# Variants of a minibinder against a phospholipid transport protein

The target was the phospholipid transport system transporter-binding protein of *Brachymonas denitrificans*.

Target sequence: MTTREPSAGSTPVISLALPARLDATNAGTVTQALMARLREGGQGQQAQVDASALQSFDSSALATLLALQRQAMERGASLHLHAAPLRLVELARLYGVHELLLPAPAAQPA

Starting binder sequence: SAAKRQLERAKRDAPELWGEFRNANPKRKKDLLKAADDFEKEYNRIIQLSKGYSQEEKERRKKNYKEFMKGIREVIRQ

This is the structural model for those sequences.
């Protein structure tokens, strides 16, 4: 697959930012807005979600991230989660979706 | 089973969050069970879209996750 705009000699990345609060009260609106941003990108364009601003959340934040990952994959790419708070990562591990939100090492011990 | 080992690992690695599941009030338990349903649906869709997995591996992962989530839901209902 060839990127549509190789401007810096590396694959261009769509940068999405999570708000400081992401919970059941706003997850639907946030998900729709971020999905619209993904659709504005090119086919196969990788995406990064920056969670550095996230301070208050519940499991709806994981639902948002999973939906974004699914949409990125439908477009031939994937979602990379950046700067996730430790508590969000622990919640993802508890629900068993950590591997879907962060690339797991492909190598298996023999 | 692989699902049971995954459940035991979750208990070991996140004991405080596990306690939050068991001590959640009834309204929170409902929210957690709804989230479990939504996550299972999205897990299955994402796995099916994965190009790095054989169809055999996709089916194995979906079945394992279904069993894992049965265990998670049982703990939430306690």
């Amino acid at each position: 697959m060839t990127t549509r705009e190789p401007s810096a000699g590396s694959t261009p990345v769509i940068s999405l930012a999570l708000p400081a609060r992401l919970d059941a009260t706003n997850a639907g609106t946030v998900t729709q807005a971020l999905m619209a941003r993904l659709r504005e990108g090119g086919q196969g364009q990788q995406a990064q979600v920056d969670a550095s601003a996230l301070q208050s959340f519940d499991s709806s934040a994981l639902a948002t991230l999973l939906a974004l990952q699914r949409q990125a994959m439908e477009r031939g790419a994937s979602l990379h989660l950046h700067a996730a708070p430790l508590r969000l990562v622990e919640l993802a591990r508890l629900y068993g979706v950590h591997e879907l939100l962060l690339p797991a090492p492909a190598a298996q011990p023999a | 089973s692989a699902a049971k080992r995954q459940l035991e690992r979750a208990k070991r690695d996140a004991p405080e969050l596990w306690g939050e599941f068991r001590n959640a009030n009834p309204k929170r338990k409902k929210d957690l069970l709804k989230a479990a349903d939504d996550f299972e649906k999205e897990y299955n869709r994402i796995i099916q879209l994965s190009k790095g997995y054989s169809q055999e591996e996709k089916e194995r992962r979906k079945k394992n996750y279904k069993e894992f989530m049965k265990g998670i839901r049982e703990v939430i209902r306690q």

All structures and outcomes described here were computed, and none was tested by experiment.

## A36M + Y43N

The first candidate altered binder helix 3, where A36 had no steady target contact and Y43 rested against target L100. The pair was predicted to hurt binding, so the starting design remained the incumbent, the best design so far. M36 reached target Y95, and N43 still touched L100. Small, polar asparagine may have covered that leucine poorly, but neither change was tested alone.

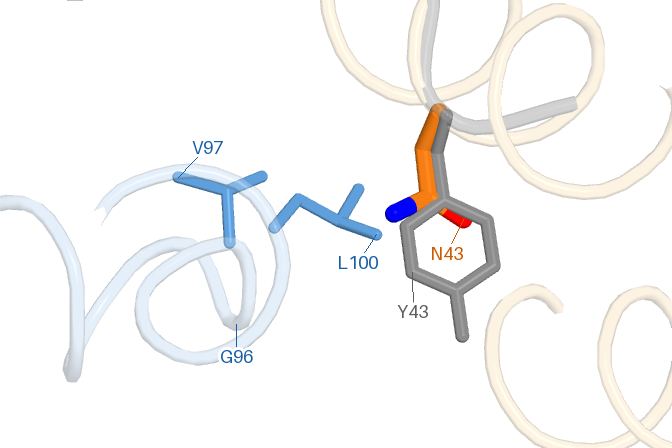
Y43N is shown with the old side chain in gray, the new one in orange, and target G96, V97 and L100 in blue. In every panel, a dashed line is a polar contact in that particular model; the text counts only contacts that most of the models share.

## F39M + I46K

In binder helix 3, F39 contacted target S59, L62, A63, L66 and Y95, while I46 met target L66, Q69, R70, M73 and L100. Carrying F39M + I46K, the candidate was predicted to bind far more weakly than the incumbent and was dropped.

M39 lost S59 and A63. K46 hydrogen-bonded to Q69 but lost L66 and R70, and binder L49 parted from M73. A positive charge on a largely hydrophobic patch beside an arginine was plausibly costly, although the methionine may have contributed.

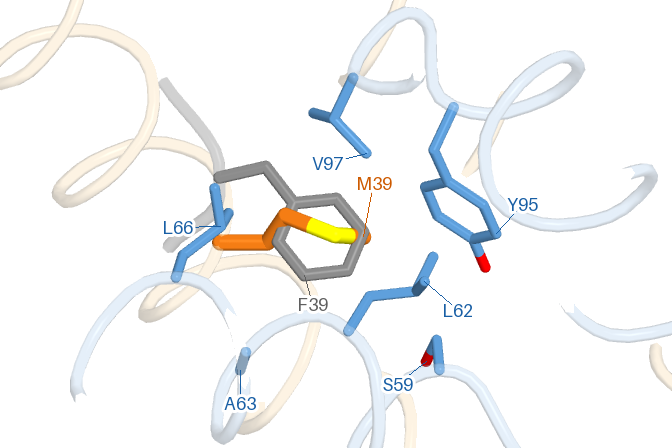
F39M is shown among target S59, L62, A63, L66 and Y95.

## E42Q + L49Y

On the same helix, binder E42 lay against target L66 and formed a salt bridge with target R70, and binder L49 touched target M73. The changes seemed to help predicted binding, and this candidate became the incumbent.

Q42 only grazed L66 and R70, as Y49 did M73. Elsewhere, binder F21 gained contact with target L91, the binder's L32 backbone hydrogen-bonded to target Y95, and binder Y43 bonded to target E99, while binder I46 lost target Q69. The benefit may have come from an adjusted overall fit, since the local contacts did not explain it.

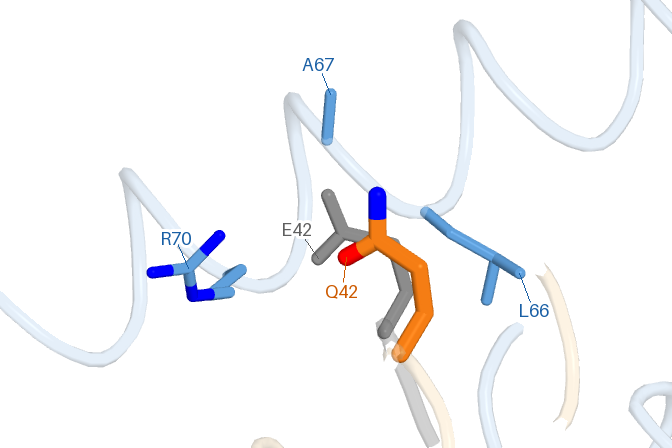
E42Q is shown beside target L66, A67 and R70.

## A14G + F39I

Binder A14, in a loop, touched target E90, and F39 occupied the target patch formed by S59, L62, A63, L66 and Y95. Replacing both helped predicted binding, and the changes were carried forward.

G14 brushed target L94, and I39 kept the patch except for S59. Binder D31, A35 and Q42 gained target A24, S59 and A67, respectively, while the recent gains at binder F21, L32 and Y43 disappeared. A compact hydrophobic residue and a more flexible loop may together have let helix 3 settle differently.

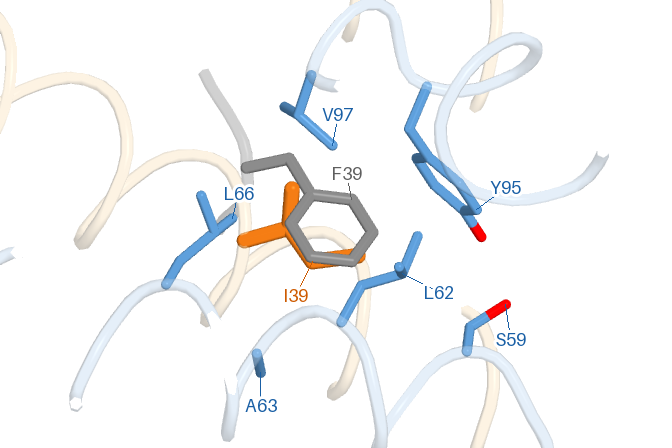
F39I is shown among target S59, L62, A63, L66 and Y95.

## Y43F + Y65P

Binder Y43 leaned on target L100, and Y65, in binder helix 4, hydrogen-bonded to the backbone of target Y95. With both tyrosines replaced, the candidate was expected to bind far more weakly than the incumbent and was set aside.

F43 touched target V97 as well as L100, but P65 made no lasting contact, and binder L17 lost target E90. Proline was the likelier cause, since it removed the hydrogen bond and tends to disrupt helices, but its effect was not isolated.

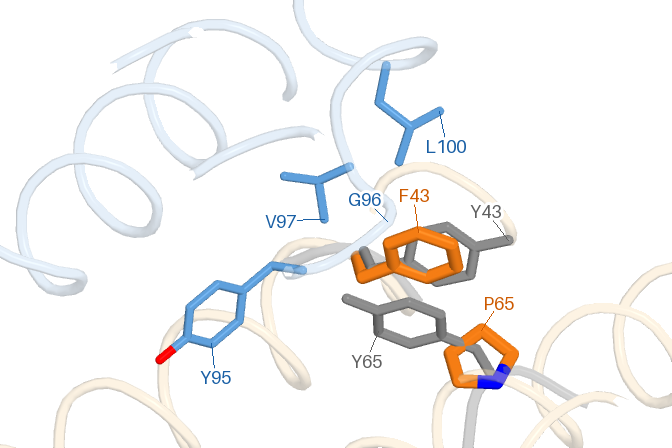
Y43F + Y65P is shown with target Y95, G96, V97 and L100.

## R45E

R45, in binder helix 3, lay against the like-charged target R70 and formed a salt bridge with target E74. The change seemed to do little to predicted binding, so the incumbent stayed. E45 still touched R70 but lacked the bridge, suggesting that relief from repulsion roughly offset the lost attraction.

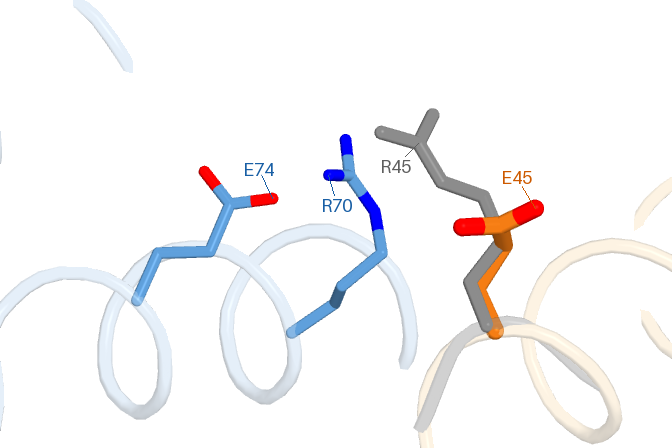
R45E is shown with target R70 and E74.

## F68Y

The next change concerned F68 in binder helix 4, which sat against target Y95. It left predicted binding about the same and was not kept. Y68 retained Y95, touched target L94 and hydrogen-bonded to that leucine's backbone. The new bond may only have repaid the cost of removing water from the hydroxyl.

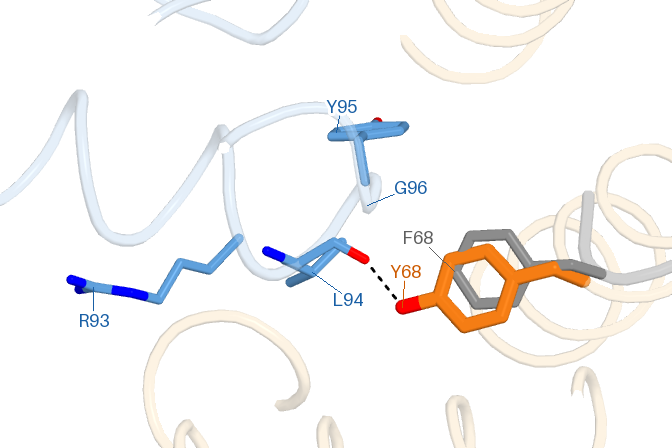
F68Y is shown beside target R93, L94, Y95 and G96.

## Y49R + F68Y

In the incumbent, binder Y49 contacted target E74, and binder F68 contacted target Y95. Carrying Y49R + F68Y, the candidate was predicted to bind much like the incumbent, which was retained. Y68 again bonded to the target's L94 backbone, and binder I39 picked up target S59. R49 touched E74 without forming a salt bridge, which may explain why the complementary charge brought no evident gain.

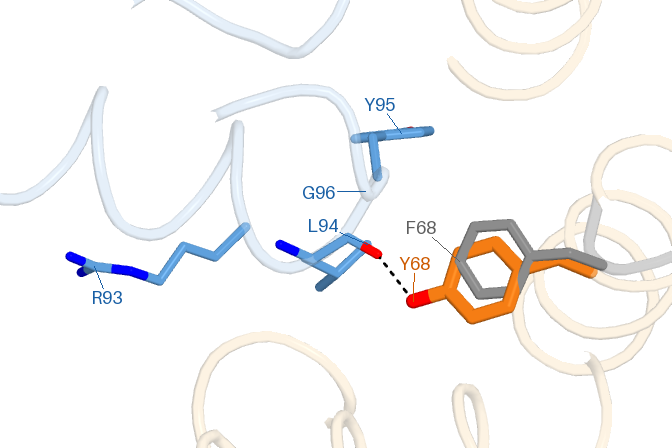
The F68Y change of this pair is shown with target R93, L94, Y95 and G96.

## G14P

The binder's loop residue G14 made only glancing contact with target L94. Proline there seemed to hurt predicted binding, and glycine was kept. P14 instead brushed target E90, while binder I39 gained target S59. These small shifts offered little explanation, though proline's rigid backbone may have restricted the loop.

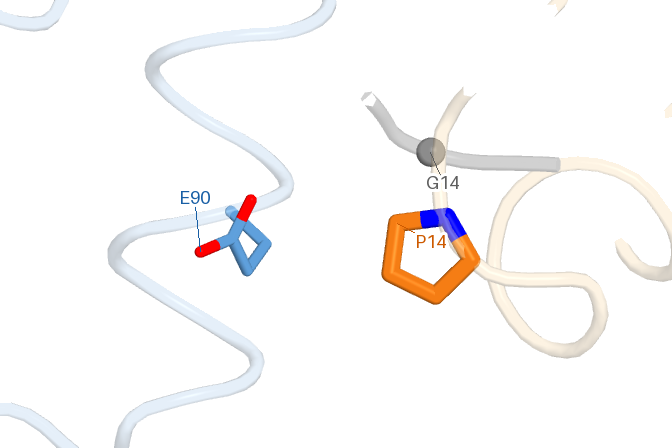
G14P is shown near target E90, with the old binder laid onto the new pose.

## F21L

F21, in binder helix 2, rested against target L94 and Y95. Exchanging it for leucine helped predicted binding, and the candidate became the incumbent. L21 kept only L94, and binder L17 lost its own contact with that residue. The contacts therefore did not account for the gain, although a smaller hydrophobic side chain may have eased crowding.

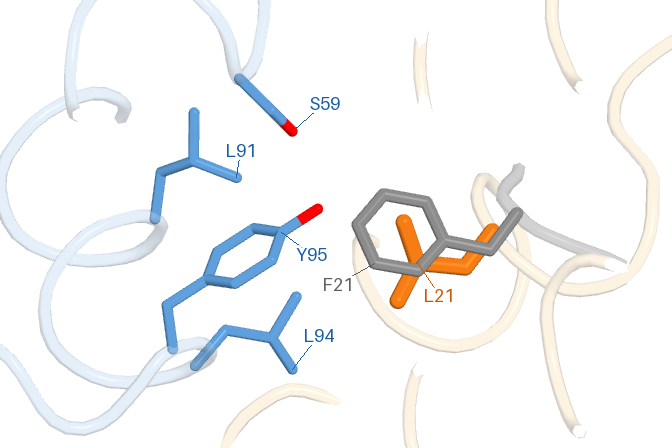
F21L is shown among target S59, L91, L94 and Y95.

## A35Q + F68N

Binder A35, in helix 3, touched target S59, while binder F68 lay on target Y95. With A35Q + F68N, the candidate was predicted to bind far more weakly than the incumbent and was discarded.

Q35 hydrogen-bonded to target D58, S59 and S60, but N68 only skimmed target Y95 and G96. Binder L17 and Y65 gained contacts, whereas binder D31 lost target A24 and binder R45 lost its bridge to target E74. The new bonds may have failed to offset the loss of aromatic packing, or the larger Q35 may itself have displaced the helix.

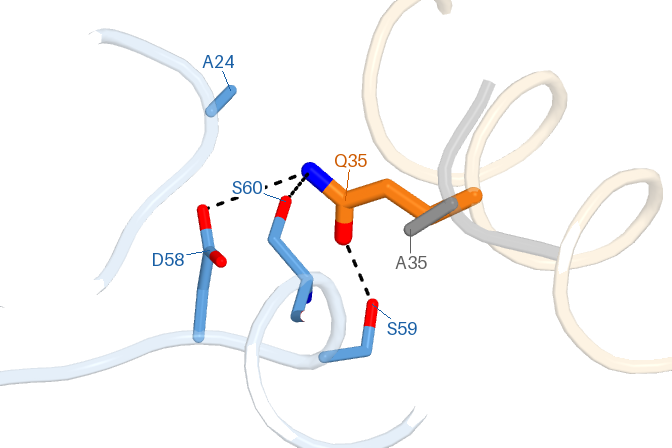
A35Q is shown with target A24, D58, S59 and S60.

## E20K + I46V

E20, in binder helix 2, formed a salt bridge with target R87, and binder I46 contacted target L66, Q69, R70, M73 and L100. The changes seemed to make little difference to predicted binding and were not adopted.

K20 put a like charge near R87, and V46 kept every partner but Q69. Binder I39 lost target L66, and binder Q42 and R45 lost their respective bonds to target R70 and E74. The tolerance suggested that these polar links mattered little and that valine preserved enough hydrophobic contact.

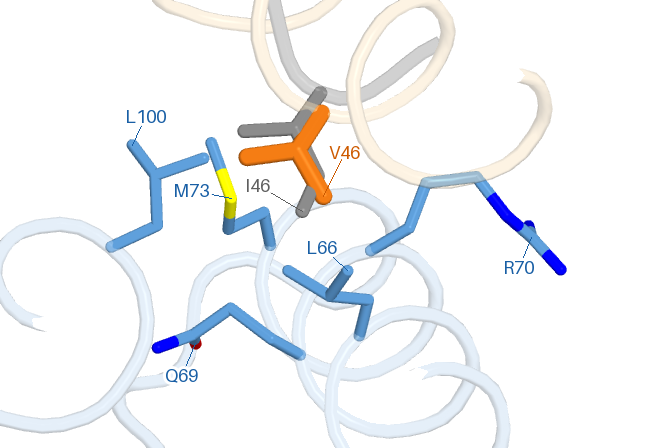
I46V is shown among target L66, Q69, R70, M73 and L100.

## A10I + E20Y

A10, in binder helix 1, scarcely reached target L94, and binder E20 paired with target R87. Changing both hurt predicted binding, so the incumbent stood.

I10 settled against L94. Y20 traded the salt bridge for hydrogen bonds to target S59 and contact with target L91. Binder L17 shifted from L91 to L94, and binder R45 lost its bridge to target E74. The added bulk may have disturbed neighboring packing, but neither change could be singled out.

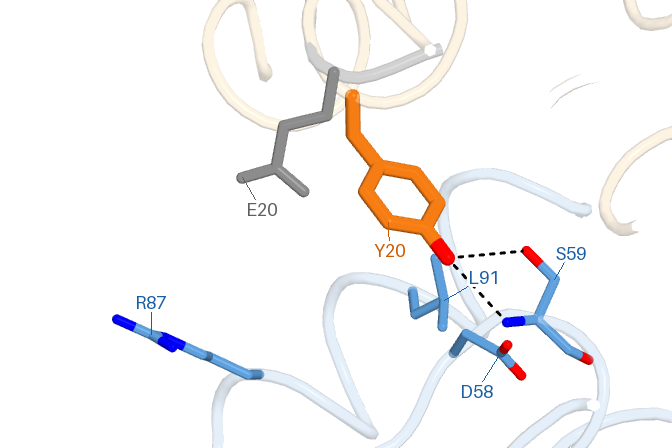
E20Y is shown with target D58, S59, R87 and L91.

## Q42Y

In the incumbent's helix 3, Q42 touched target L66 and A67 and hydrogen-bonded to target R70. Carrying Q42Y, the candidate was expected to bind about as well as the incumbent, and glutamine stayed. Y42 lay against the same residues without the hydrogen bond, so a broader surface may have compensated for the lost polar interaction.

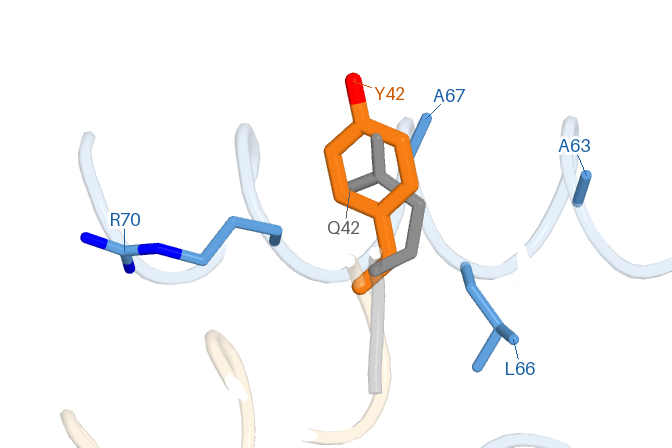
Q42Y is shown beside target A63, L66, A67 and R70.

## E20Y + L32A

Binder E20 bridged to target R87, while L32, in binder helix 3, lightly touched target S59 and Y95. The pair of changes seemed to hurt predicted binding and was rejected. Neither Y20 nor A32 held a steady contact, and binder R45 lost its bridge to target E74. Interactions were apparently given up without replacement, and the leucine may also have supported the binder's fold.

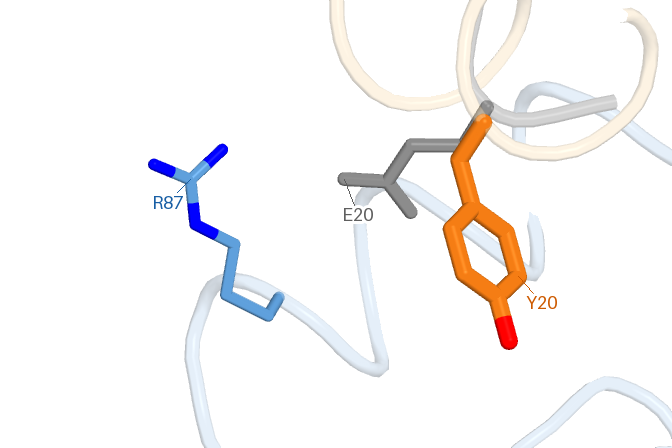
E20Y is shown with target R87.

## E20W

Here binder E20, the partner of target R87, was changed alone. Tryptophan left predicted binding essentially unchanged, and the incumbent was kept. W20 lay against target D58 instead of bridging to R87, suggesting that the salt bridge was dispensable or that the new contact made up for it.

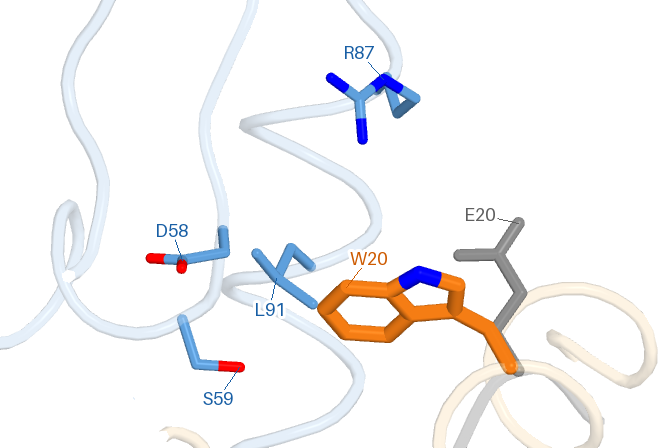
E20W is shown with target D58, S59, R87 and L91.

## A14G + F21L + F39I + E42Q + L49Y

The best design overall combined these changes. It was predicted to bind far better than the start, and its interface was modelled with confidence.

Final binder sequence: SAAKRQLERAKRDGPELWGELRNANPKRKKDLLKAADDIEKQYNRIIQYSKGYSQEEKERRKKNYKEFMKGIREVIRQ

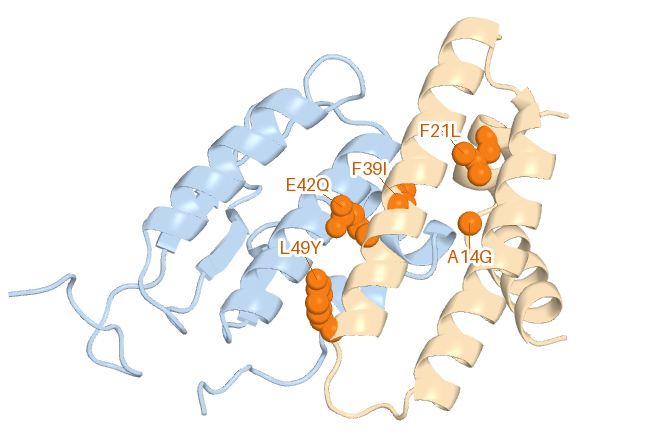
The final complex is shown with the target in pale blue, the binder in pale orange, and side chains that differ from the start as orange spheres.

## What the target wanted from a binder

The predictions favored compact hydrophobic side chains at the heart of the interface. Binder I39 and I46 covered the target surface around L62, L66, M73, Y95 and L100, while binder L17 and L21 met target L91 and L94. Aromatic residues at binder positions 65 and 68 engaged target Y95, with tyrosine supplying a hydrogen bond at 65 and either phenylalanine or tyrosine serving at 68.

Around this core, the favored binder had glycine at loop position 14 and the pair Q42 and Y49, which in the final model hydrogen-bonded to target R70 and E74, respectively. Binder positions 20 and 45 tolerated charge reversal, and extra hydrogen bonds did not reliably improve predicted binding.

The predictions argued against proline at binder position 14. With less certainty, because the changes came in pairs, they also disfavored proline at 65, lysine at 46, tyrosine at 20, and asparagine in place of the aromatic rings at 43 and 68.